Antibody Fv designs against a Burkholderia cepacia complex DUF2188 domain-containing protein

The binder covers a helical face of this DUF2188 protein, where a small nonpolar patch lies among charged side chains, and reaches a nearby strand and loop. All structures and changes in binding here come from computation, not measurement.

Target sequence: MDHDSFRVGDHEYRFNAVPLTDGGWTTSIVHIDHGKFPPNEQRVDGSKRFATEDDARAHAEVMAHDLAKRQLDETHE

Starting Fv: VH: EVQLVESGGGLIQPGGSLRLSCSASEFTVSDYFMTWVRQAPGKGLEWVSIILIAGITFYADSVKGRFSISRDDSRNTLYLQMNSLRAEDTAVYYCARLDFTFPFESLNFDMDIWGQGTMVTVSS VL: QSALTQPPSASGSPGQSVTISCTGTRSDVRDNLNVSWYQQHPGKAPKLIISENSKRPSGVPARFSGSKSGNRASLTVSGLQTEDEADYYCSSFILDYFELVFGTGTKVTVL

Co-folded model of the target and the binder:
């Protein structure tokens, strides 16, 4: 697997599983708006713990696609 | 015009292996979450497996460790490798394309494109 | 026990209305219930007819409608026609387990 990001127009969404210091995993999403100069970057961290990296990464991917779809709906009213 | 076509079903003995194919037309398989759903004769729909755009996979408990979902982007084709087949695996197998529904707090998927199915019969 | 429960059958005469329930019985489904509905004629693949509890995809006749109240989603077929005789399934997704689930299915008979 080589894809941990995707684009919708000028918007890039990166999703990752992030290891926790006490064990387990959580999610992080970075939204980059390349339509701005400099590019506008925002981080959205998850609050849930997952037992495995694969579970966290799968949830992060779903969260990123949901965020992208919400962003698109907001820009089109 | 947007289409999924399954193939590779047939009659197989218990313990055997079979690989199903699902060819897509007019869309790119790797741009979507994809799923396999099966239906035993006279029974309801049962989810089997999902592959995410990033390639991570999940399986129903009834097939975990025996079935493997994969895709080949150069052929625009989804696969289901079925090993250690049992009589209870006898079913029509459908592939389907997933689309997200809102909002995240009550997230769901629509299976908006289905193939016509391929029959797998596991019998002595 | 199934996460989504439907009555096994329902029937009506042409022109009448039939309503099918889909009840979320697990806590991770029944809270914020969101279902898709599928119609399946014998020997055919399922077809999406309702999205997000109540949205009708393009090409689906207006006599199909969906609603949700609490842990129960409903599909109503008004103005029942003979071609509406089919099996109907609700479906949901359980994010915590990354699991798609189907309702138990309802056979609709047109008398």
């Amino acid at each position: 697997m080589d894809h941990d990001s995707f684009r919708v127009g000028d918007h890039e969404y990166r999703f990752n599983a992030v290891p926790l210091t006490d064990g387990g995993w959580t999610t992080s999403i970075v939204h980059i708006d390349h339509g701005k100069f400099p590019p506008n970057e925002q981080r959205v961290d998850g609050s849930k713990r997952f037992a495995t990296e694969d579970d966290a990464r799968a949830h992060a991917e779903v969260m990123a696609h949901d965020l992208a779809k919400r962003q698109l709906d907001e820009t089109h009213e | 015009e947007v289409q999924l076509v399954e193939s590779g079903g047939g009659l197989i003995q218990p313990g055997g292996s079979l690989r199903l194919s699902c060819s897509a037309s007019e869309f790119t398989v790797s741009d979507y979450f994809m799923t396999w759903v099966r239906q035993a004769p006279g029974k309801g729909l049962e989810w089997v497996s999902i592959i995410l755009i990033a390639g991570i996979t999940f399986y129903a408990d009834s097939v975990k460790g025996r079935f493997s979902i994969s895709r080949d982007d150069s052929r625009n084709t989804l696969y289901l490798q079925m090993n250690s087949l049992r009589a209870e695996d006898t079913a029509v197998y459908y592939c389907a394309r997933l689309d997200f529904t809102f909002p995240f707090e009550s997230l769901n998927f629509d299976m908006d494109i289905w193939g016509q199915g391929t029959m797998v019969t596991v019998s002595s | 026990q199934s996460a989504l429960t439907q009555p096994p059958s329902a029937s009506g005469s042409p022109g009448q209305s039939v309503t099918i329930s889909c009840t979320g019985t697990r806590s991770d489904v029944r809270d914020n219930l969101n279902v898709s509905w599928y119609q399946q004629h014998p020997g055919k693949a399922p077809k999406l007819i309702i999205s997000e509890n109540s949205k009708r995809p393009s090409g689906v006749p207006a006599r199909f409608s969906g609603s949700k109240s609490g842990n129960r989603a409903s599909l109503t077929v008004s103005g029942l026609q003979t071609e509406d005789e089919a099996d109907y399934y609700c479906s949901s997704f359980i994010l915590d387990y990354f699991e798609l689930v189907f309702g138990t299915g309802t056979k609709v008979t047109v008398l």

Numbering is sequential along each chain, not by an antibody scheme. At the start, heavy-chain Phe33, Leu52 and CDR-H3 join light-chain CDR-L3 around target Ala58, Glu61 and Val62. CDR-H3 continues along the helix to target Arg70.

1. Heavy-chain F102W is annotated as affinity-neutral in the prediction. Phe102, in CDR-H3, lies against target Asp66, Lys69 and Arg70, whereas tryptophan keeps only Lys69. The larger ring seems to gain nothing on this charged stretch, and the starting design remains the running best.

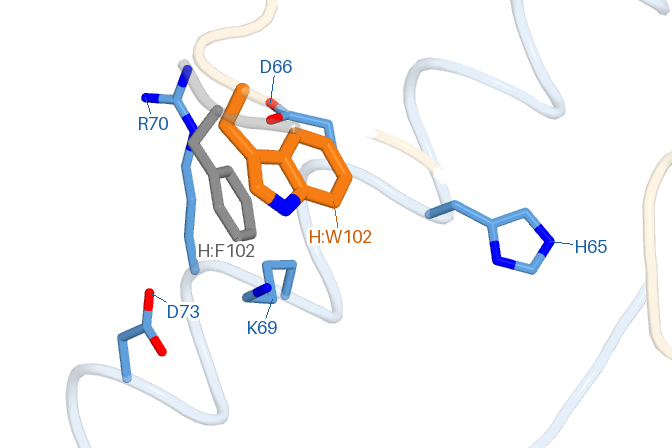
Heavy-chain F102W near target Asp66, Lys69 and Arg70, with the old side chain gray, the new one orange and target residues blue. Each close-up shows one of several predicted models, with close polar atoms joined by dashes; the discussion ignores those that don't recur across predictions.

2. The light-chain F98Y variant looks, by prediction, like a far worse binder than the running best. Phe98, in CDR-L3, covers target Ala58, His59 and Val62; with tyrosine, the complex cannot be modelled reliably. Burying a hydroxyl against this largely nonpolar patch may be costly. Phe98 stays.

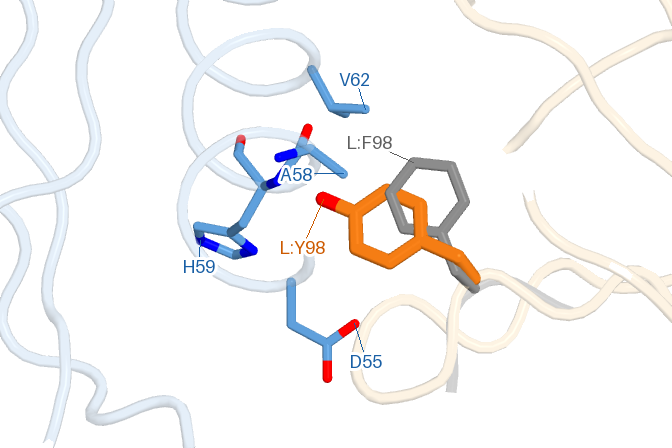
Light-chain F98Y with target Ala58, His59 and Val62.

3. For heavy-chain F102L with F104G, predicted affinity is similar to that of the running best. Leu102 holds target Asp66 and Arg70 but not Lys69. Gly104 gives up the phenylalanine's contacts with target Met63 and Asp66 and only grazes Arg70. Neither CDR-H3 ring appears essential, though the pair is not adopted.

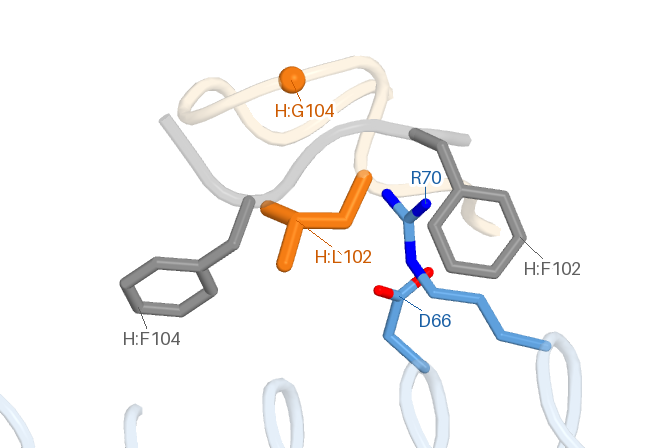
Heavy-chain F102L and F104G near target Asp66 and Arg70, with the old binder laid onto the new pose.

4. This round brings heavy-chain I53F and light-chain L95F, and binding is predicted to suffer. Ile53, in CDR-H2, makes a backbone hydrogen bond to target Glu61. Leu95, in CDR-L3, makes one to target His59 and rests against His59 and Val62. The variant has no dependable pose, so either ring could be responsible. Both are dropped.

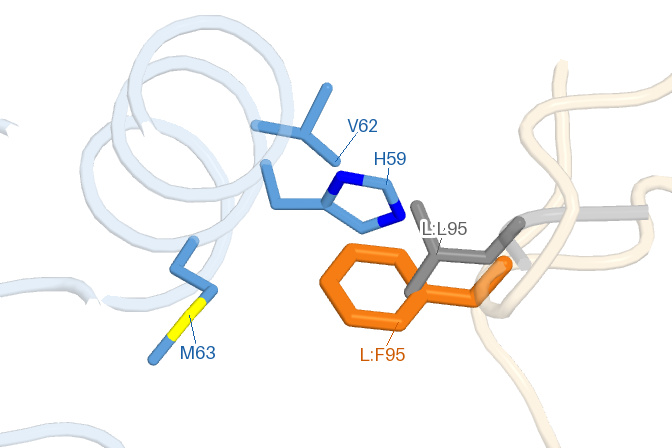
Light-chain L95F with target His59, Val62 and Met63.

5. Computed affinity after heavy-chain L52G and F104L stands far below that of the running best. Leu52, in CDR-H2, contacts target Ala58 and Glu61, and Phe104 contacts Met63 and Asp66; the variant's placement is uncertain. Since position 104 tolerates glycine in round 3, suspicion falls on the lost Leu52 side chain, although neither swap is isolated. Neither is kept.

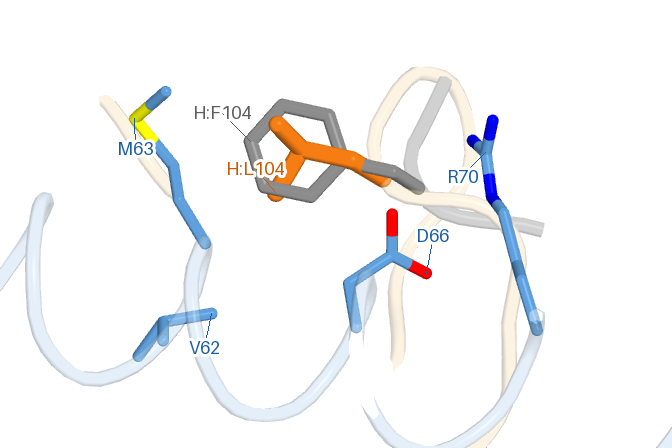
Heavy-chain F104L near target Met63 and Asp66.

6. Heavy-chain A54S is annotated as affinity-enhancing in the model. Ala54, in CDR-H2, touches target Phe15 and hydrogen-bonds to Glu61 through its backbone. Serine keeps that bond and adds a side-chain bond to Glu61, though the Phe15 contact drops out here. A small hydroxyl donor plausibly suits the carboxylate. This becomes the running best.

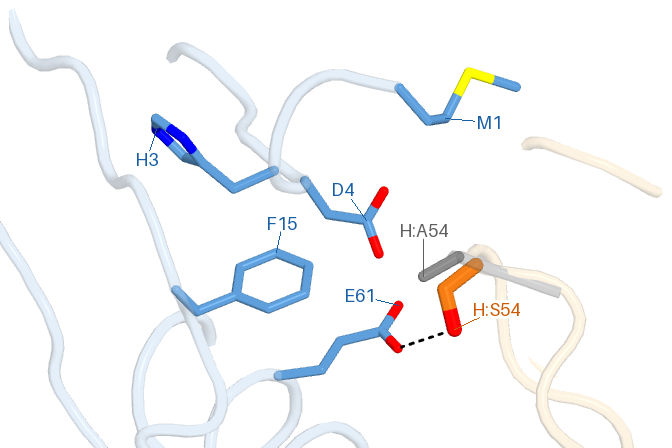
Heavy-chain A54S with target Phe15 and Glu61.

7. The light-chain L95E and Y97G variant is predicted to be a far better binder than the running best. Glu95 forms a salt bridge with target Lys48 and still touches His59, giving up leucine's backbone bond and Val62 contact. Tyr97 has no lasting target contact, and its replacement glycine just brushes Asp55.

The pose shifts: heavy-chain Glu105 gains a backbone bond to target Lys48, and heavy-chain Phe102 trades target Lys69 for Met63. Charge pairing and a more flexible CDR-L3 may both help, but their shares cannot be separated. Both swaps carry forward.

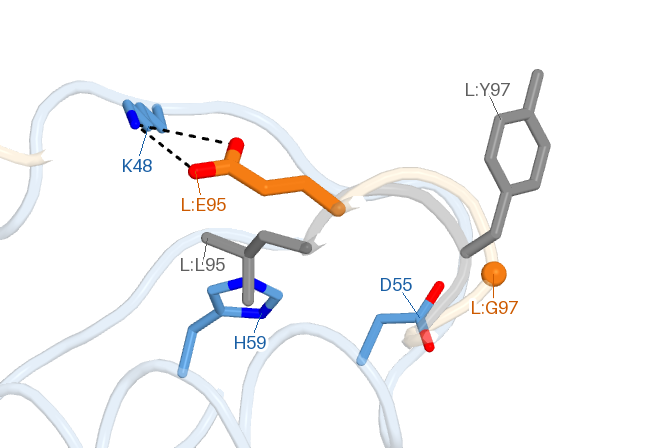
Light-chain L95E and Y97G with target Lys48, Asp55 and His59, the old binder laid onto the new pose.

8. With heavy-chain F33V, predicted affinity is far lower than that of the running best. Phe33, in CDR-H1, spans target Glu61 and Val62, and the valine variant finds no convincing binding mode. A short, branched side chain probably cannot fill the ring's space. Phe33 stays.

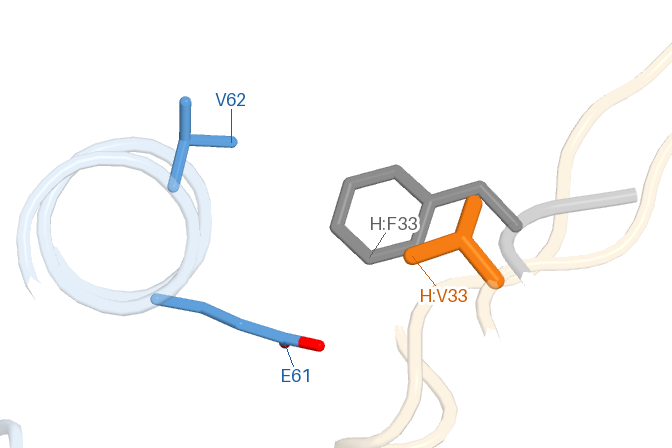
Heavy-chain F33V with target Glu61 and Val62.

9. The binder takes heavy-chain F33Y and light-chain F98W, and the modelled result is weaker binding. Tyr33 retains target Glu61 and Val62 and adds a hydrogen bond to Glu61. Trp98 keeps target Ala58 and reaches Asp55 and Val62, but leaves His59, as does light-chain Phe93. Losing that cover may matter, though the contacts do not clearly explain the decline. The pair is discarded.

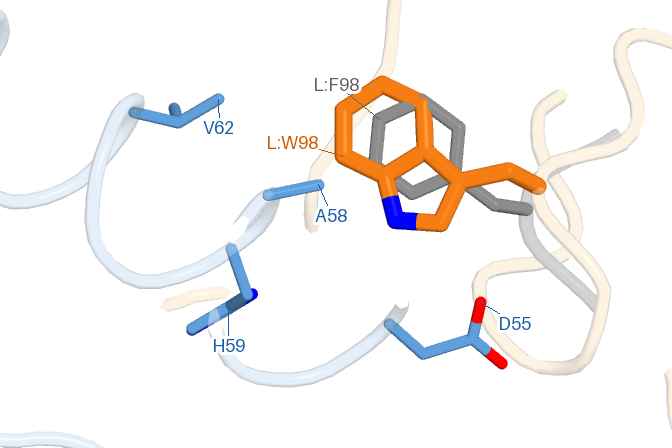
Light-chain F98W with target Asp55, Ala58, His59 and Val62.

10. Expected affinity after heavy-chain I53V and F58L falls far below that of the running best. Val53 preserves the backbone bond to target Glu61. Phe58, in CDR-H2, sits against target Asp54 and Ala58, which leucine only skims, and heavy-chain Glu105 loses its bond to target Lys48. Loss of the broad ring is the likelier cause, but is not tested alone. Neither swap is retained.

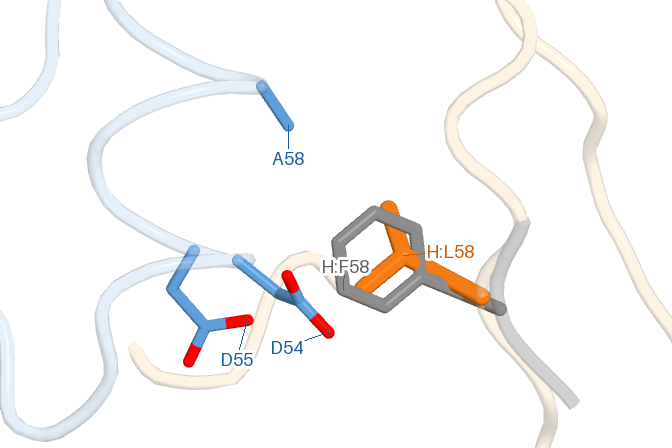
Heavy-chain F58L with target Asp54, Asp55 and Ala58.

11. Heavy-chain S54N is annotated as strongly affinity-reducing in the prediction. Asparagine touches target Phe15 and Glu61 and keeps the backbone bond, but lacks serine's side-chain bond. Heavy-chain Leu52 and Ile53 also lose their hold on Glu61. The amide seems too bulky for a spot that accommodates alanine and serine. Ser54 stays.

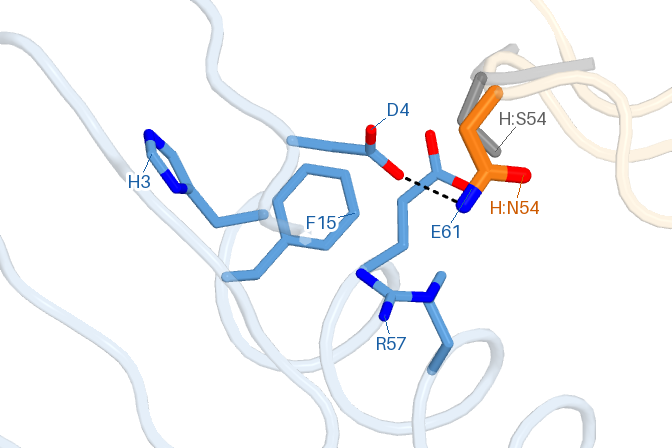
Heavy-chain S54N with target Phe15 and Glu61.

12. The variant with heavy-chain F58H and light-chain F98T looks like a much poorer binder than the running best in the model. The original rings both meet target Ala58, with Phe58 also reaching Asp54 and Phe98 reaching His59. No trustworthy pose emerges. Smaller, more polar side chains probably cover this patch poorly, and both are rejected.

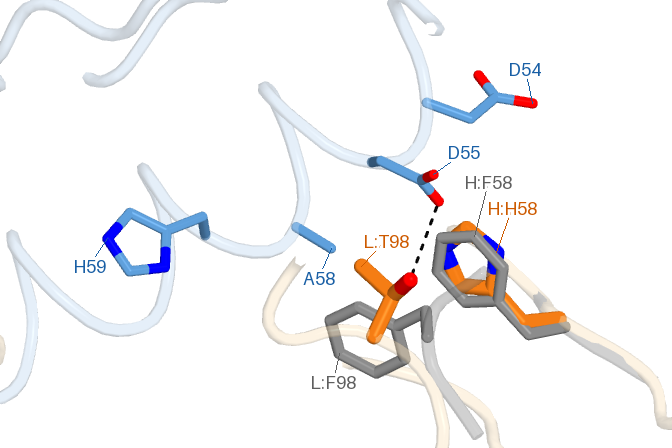
Light-chain F98T and heavy-chain F58H with target Asp54, Ala58 and His59.

13. For heavy-chain L52K, computed affinity is much lower than that of the running best. Leucine lies against target Ala58 and Glu61, while the lysine variant cannot be placed with confidence. Despite the nearby acid, this position appears to need nonpolar bulk, which also fits the glycine result. Leu52 stays.

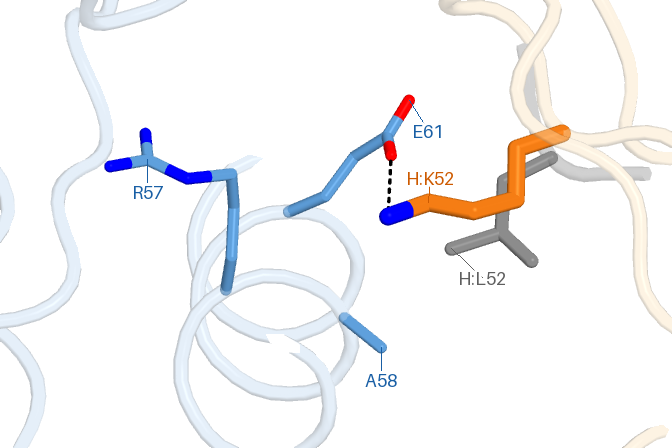
Heavy-chain L52K with target Arg57, Ala58 and Glu61.

14. Light-chain F98D changes the binder, and a large impairment is predicted. The ring over target Ala58 and His59 is gone, and the pose is unresolved. Aspartate would bring negative charge onto nonpolar surface near target Asp55. As with tyrosine and threonine, polarity seems unwelcome here, and Phe98 remains.

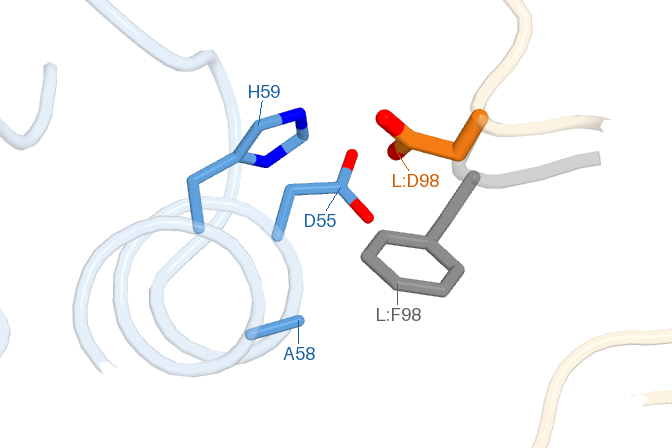
Light-chain F98D with target Asp55, Ala58 and His59.

15. Predicted affinity after heavy-chain F102E stands about level with that of the running best. Phe102 touches target Met63 and Asp66, whereas glutamate makes no persistent contact. Heavy-chain Pro103 and Phe104 take up Asp66 and Met63 respectively, suggesting that neighbors can compensate. The running best is unchanged.

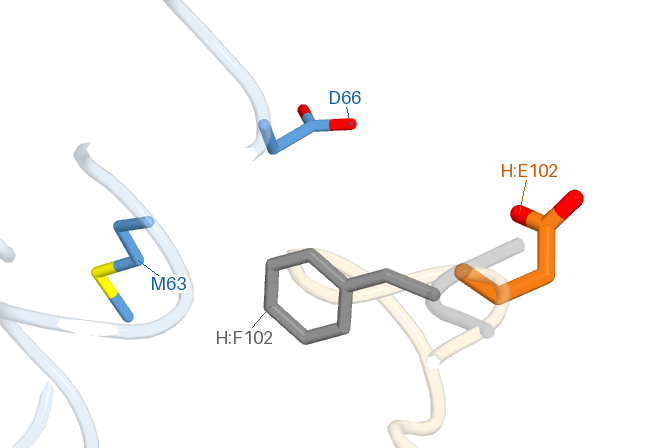
Heavy-chain F102E with target Met63 and Asp66.

16. Heavy-chain F102V with L107I is annotated as affinity-enhancing by prediction. Val102 keeps target Met63 and Asp66 and adds a backbone hydrogen bond to Arg70. Ile107, also in CDR-H3, meets target Val62 as leucine does. Light-chain Gly97 gains a backbone bond to target Asp55, and light-chain Phe98 regains Val62. The β-branched side chains may settle the loop, though neither can be credited alone. Both carry forward.

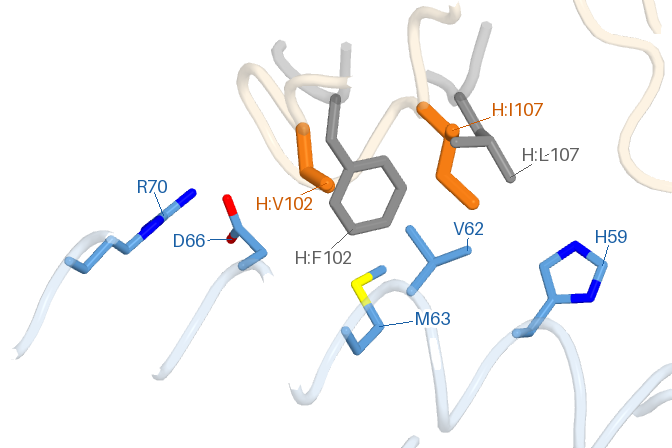
Heavy-chain F102V and L107I with target Val62, Met63, Asp66 and Arg70.

17. The heavy-chain F100Y and I107Y variant is expected to bind far worse than the running best. Phe100, in CDR-H3, contacts target Val62 and His65 and makes a backbone bond to Lys69. Tyr100 loses Val62 and Lys69, touches Asp66 and hydrogen-bonds to the His65 backbone. Tyr107 keeps Val62 and hydrogen-bonds to target His59. The new polar bonds apparently fail to repay the disturbed packing, and both swaps are dropped.

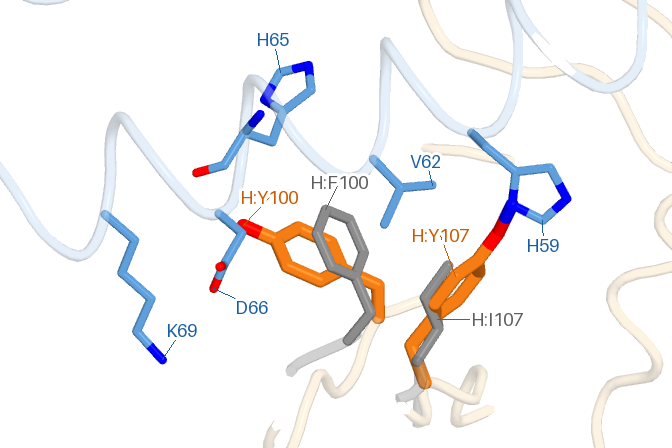
Heavy-chain F100Y and I107Y with target His59, Val62, His65, Asp66 and Lys69.

18. With heavy-chain I56S and light-chain D96Y, modelled affinity is similar to that of the running best. Ile56, in CDR-H2, rests on target Arg57 and Ala58, while serine only brushes Glu61. Asp96, in CDR-L3, now sits near the like-charged target Asp55; tyrosine removes that pairing and meets target Phe50. A loss and a gain may cancel, or both may be minor. Neither is adopted.

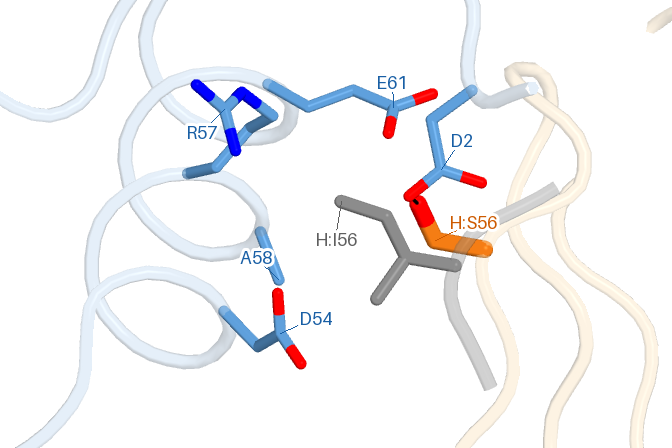
Heavy-chain I56S with target Arg57, Ala58 and Glu61.

The best design overall comes from round 16 and carries heavy-chain A54S, F102V and L107I with light-chain L95E and Y97G. It is predicted to bind far better than the start, with a confidently modelled interface.

Final Fv: VH: EVQLVESGGGLIQPGGSLRLSCSASEFTVSDYFMTWVRQAPGKGLEWVSIILISGITFYADSVKGRFSISRDDSRNTLYLQMNSLRAEDTAVYYCARLDFTVPFESINFDMDIWGQGTMVTVSS VL: QSALTQPPSASGSPGQSVTISCTGTRSDVRDNLNVSWYQQHPGKAPKLIISENSKRPSGVPARFSGSKSGNRASLTVSGLQTEDEADYYCSSFIEDGFELVFGTGTKVTVL

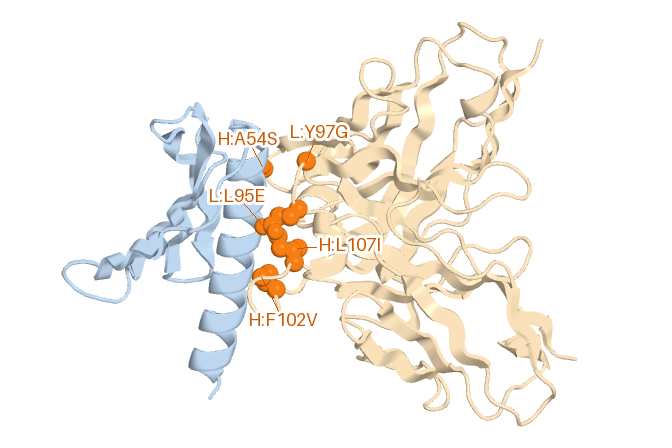
The whole final complex, with the target pale blue, the binder pale orange and side chains that differ from the start as orange spheres.

The predictions favor nonpolar cover over target Ala58, His59 and Val62 and alongside Glu61. That means phenylalanine at heavy-chain 33 and light-chain 98 and leucine at heavy-chain 52. On evidence from paired swaps, they also favor phenylalanine at heavy-chain 58 and 100 and an aliphatic side chain at heavy-chain 107.

Around this core, they favor a small hydroxyl at heavy-chain 54 for target Glu61, and glutamate at light-chain 95 for target Lys48, together with glycine at light-chain 97. Heavy-chain 102, facing target Asp66 and Arg70, is permissive, with valine doing best in company with Ile107.

The swaps to avoid are those that shrink the core side chains, put charge at heavy-chain 52, add polarity at light-chain 98 or enlarge heavy-chain 54 to an amide. An extra hydrogen bond is not enough in these models when the surrounding fit is disturbed.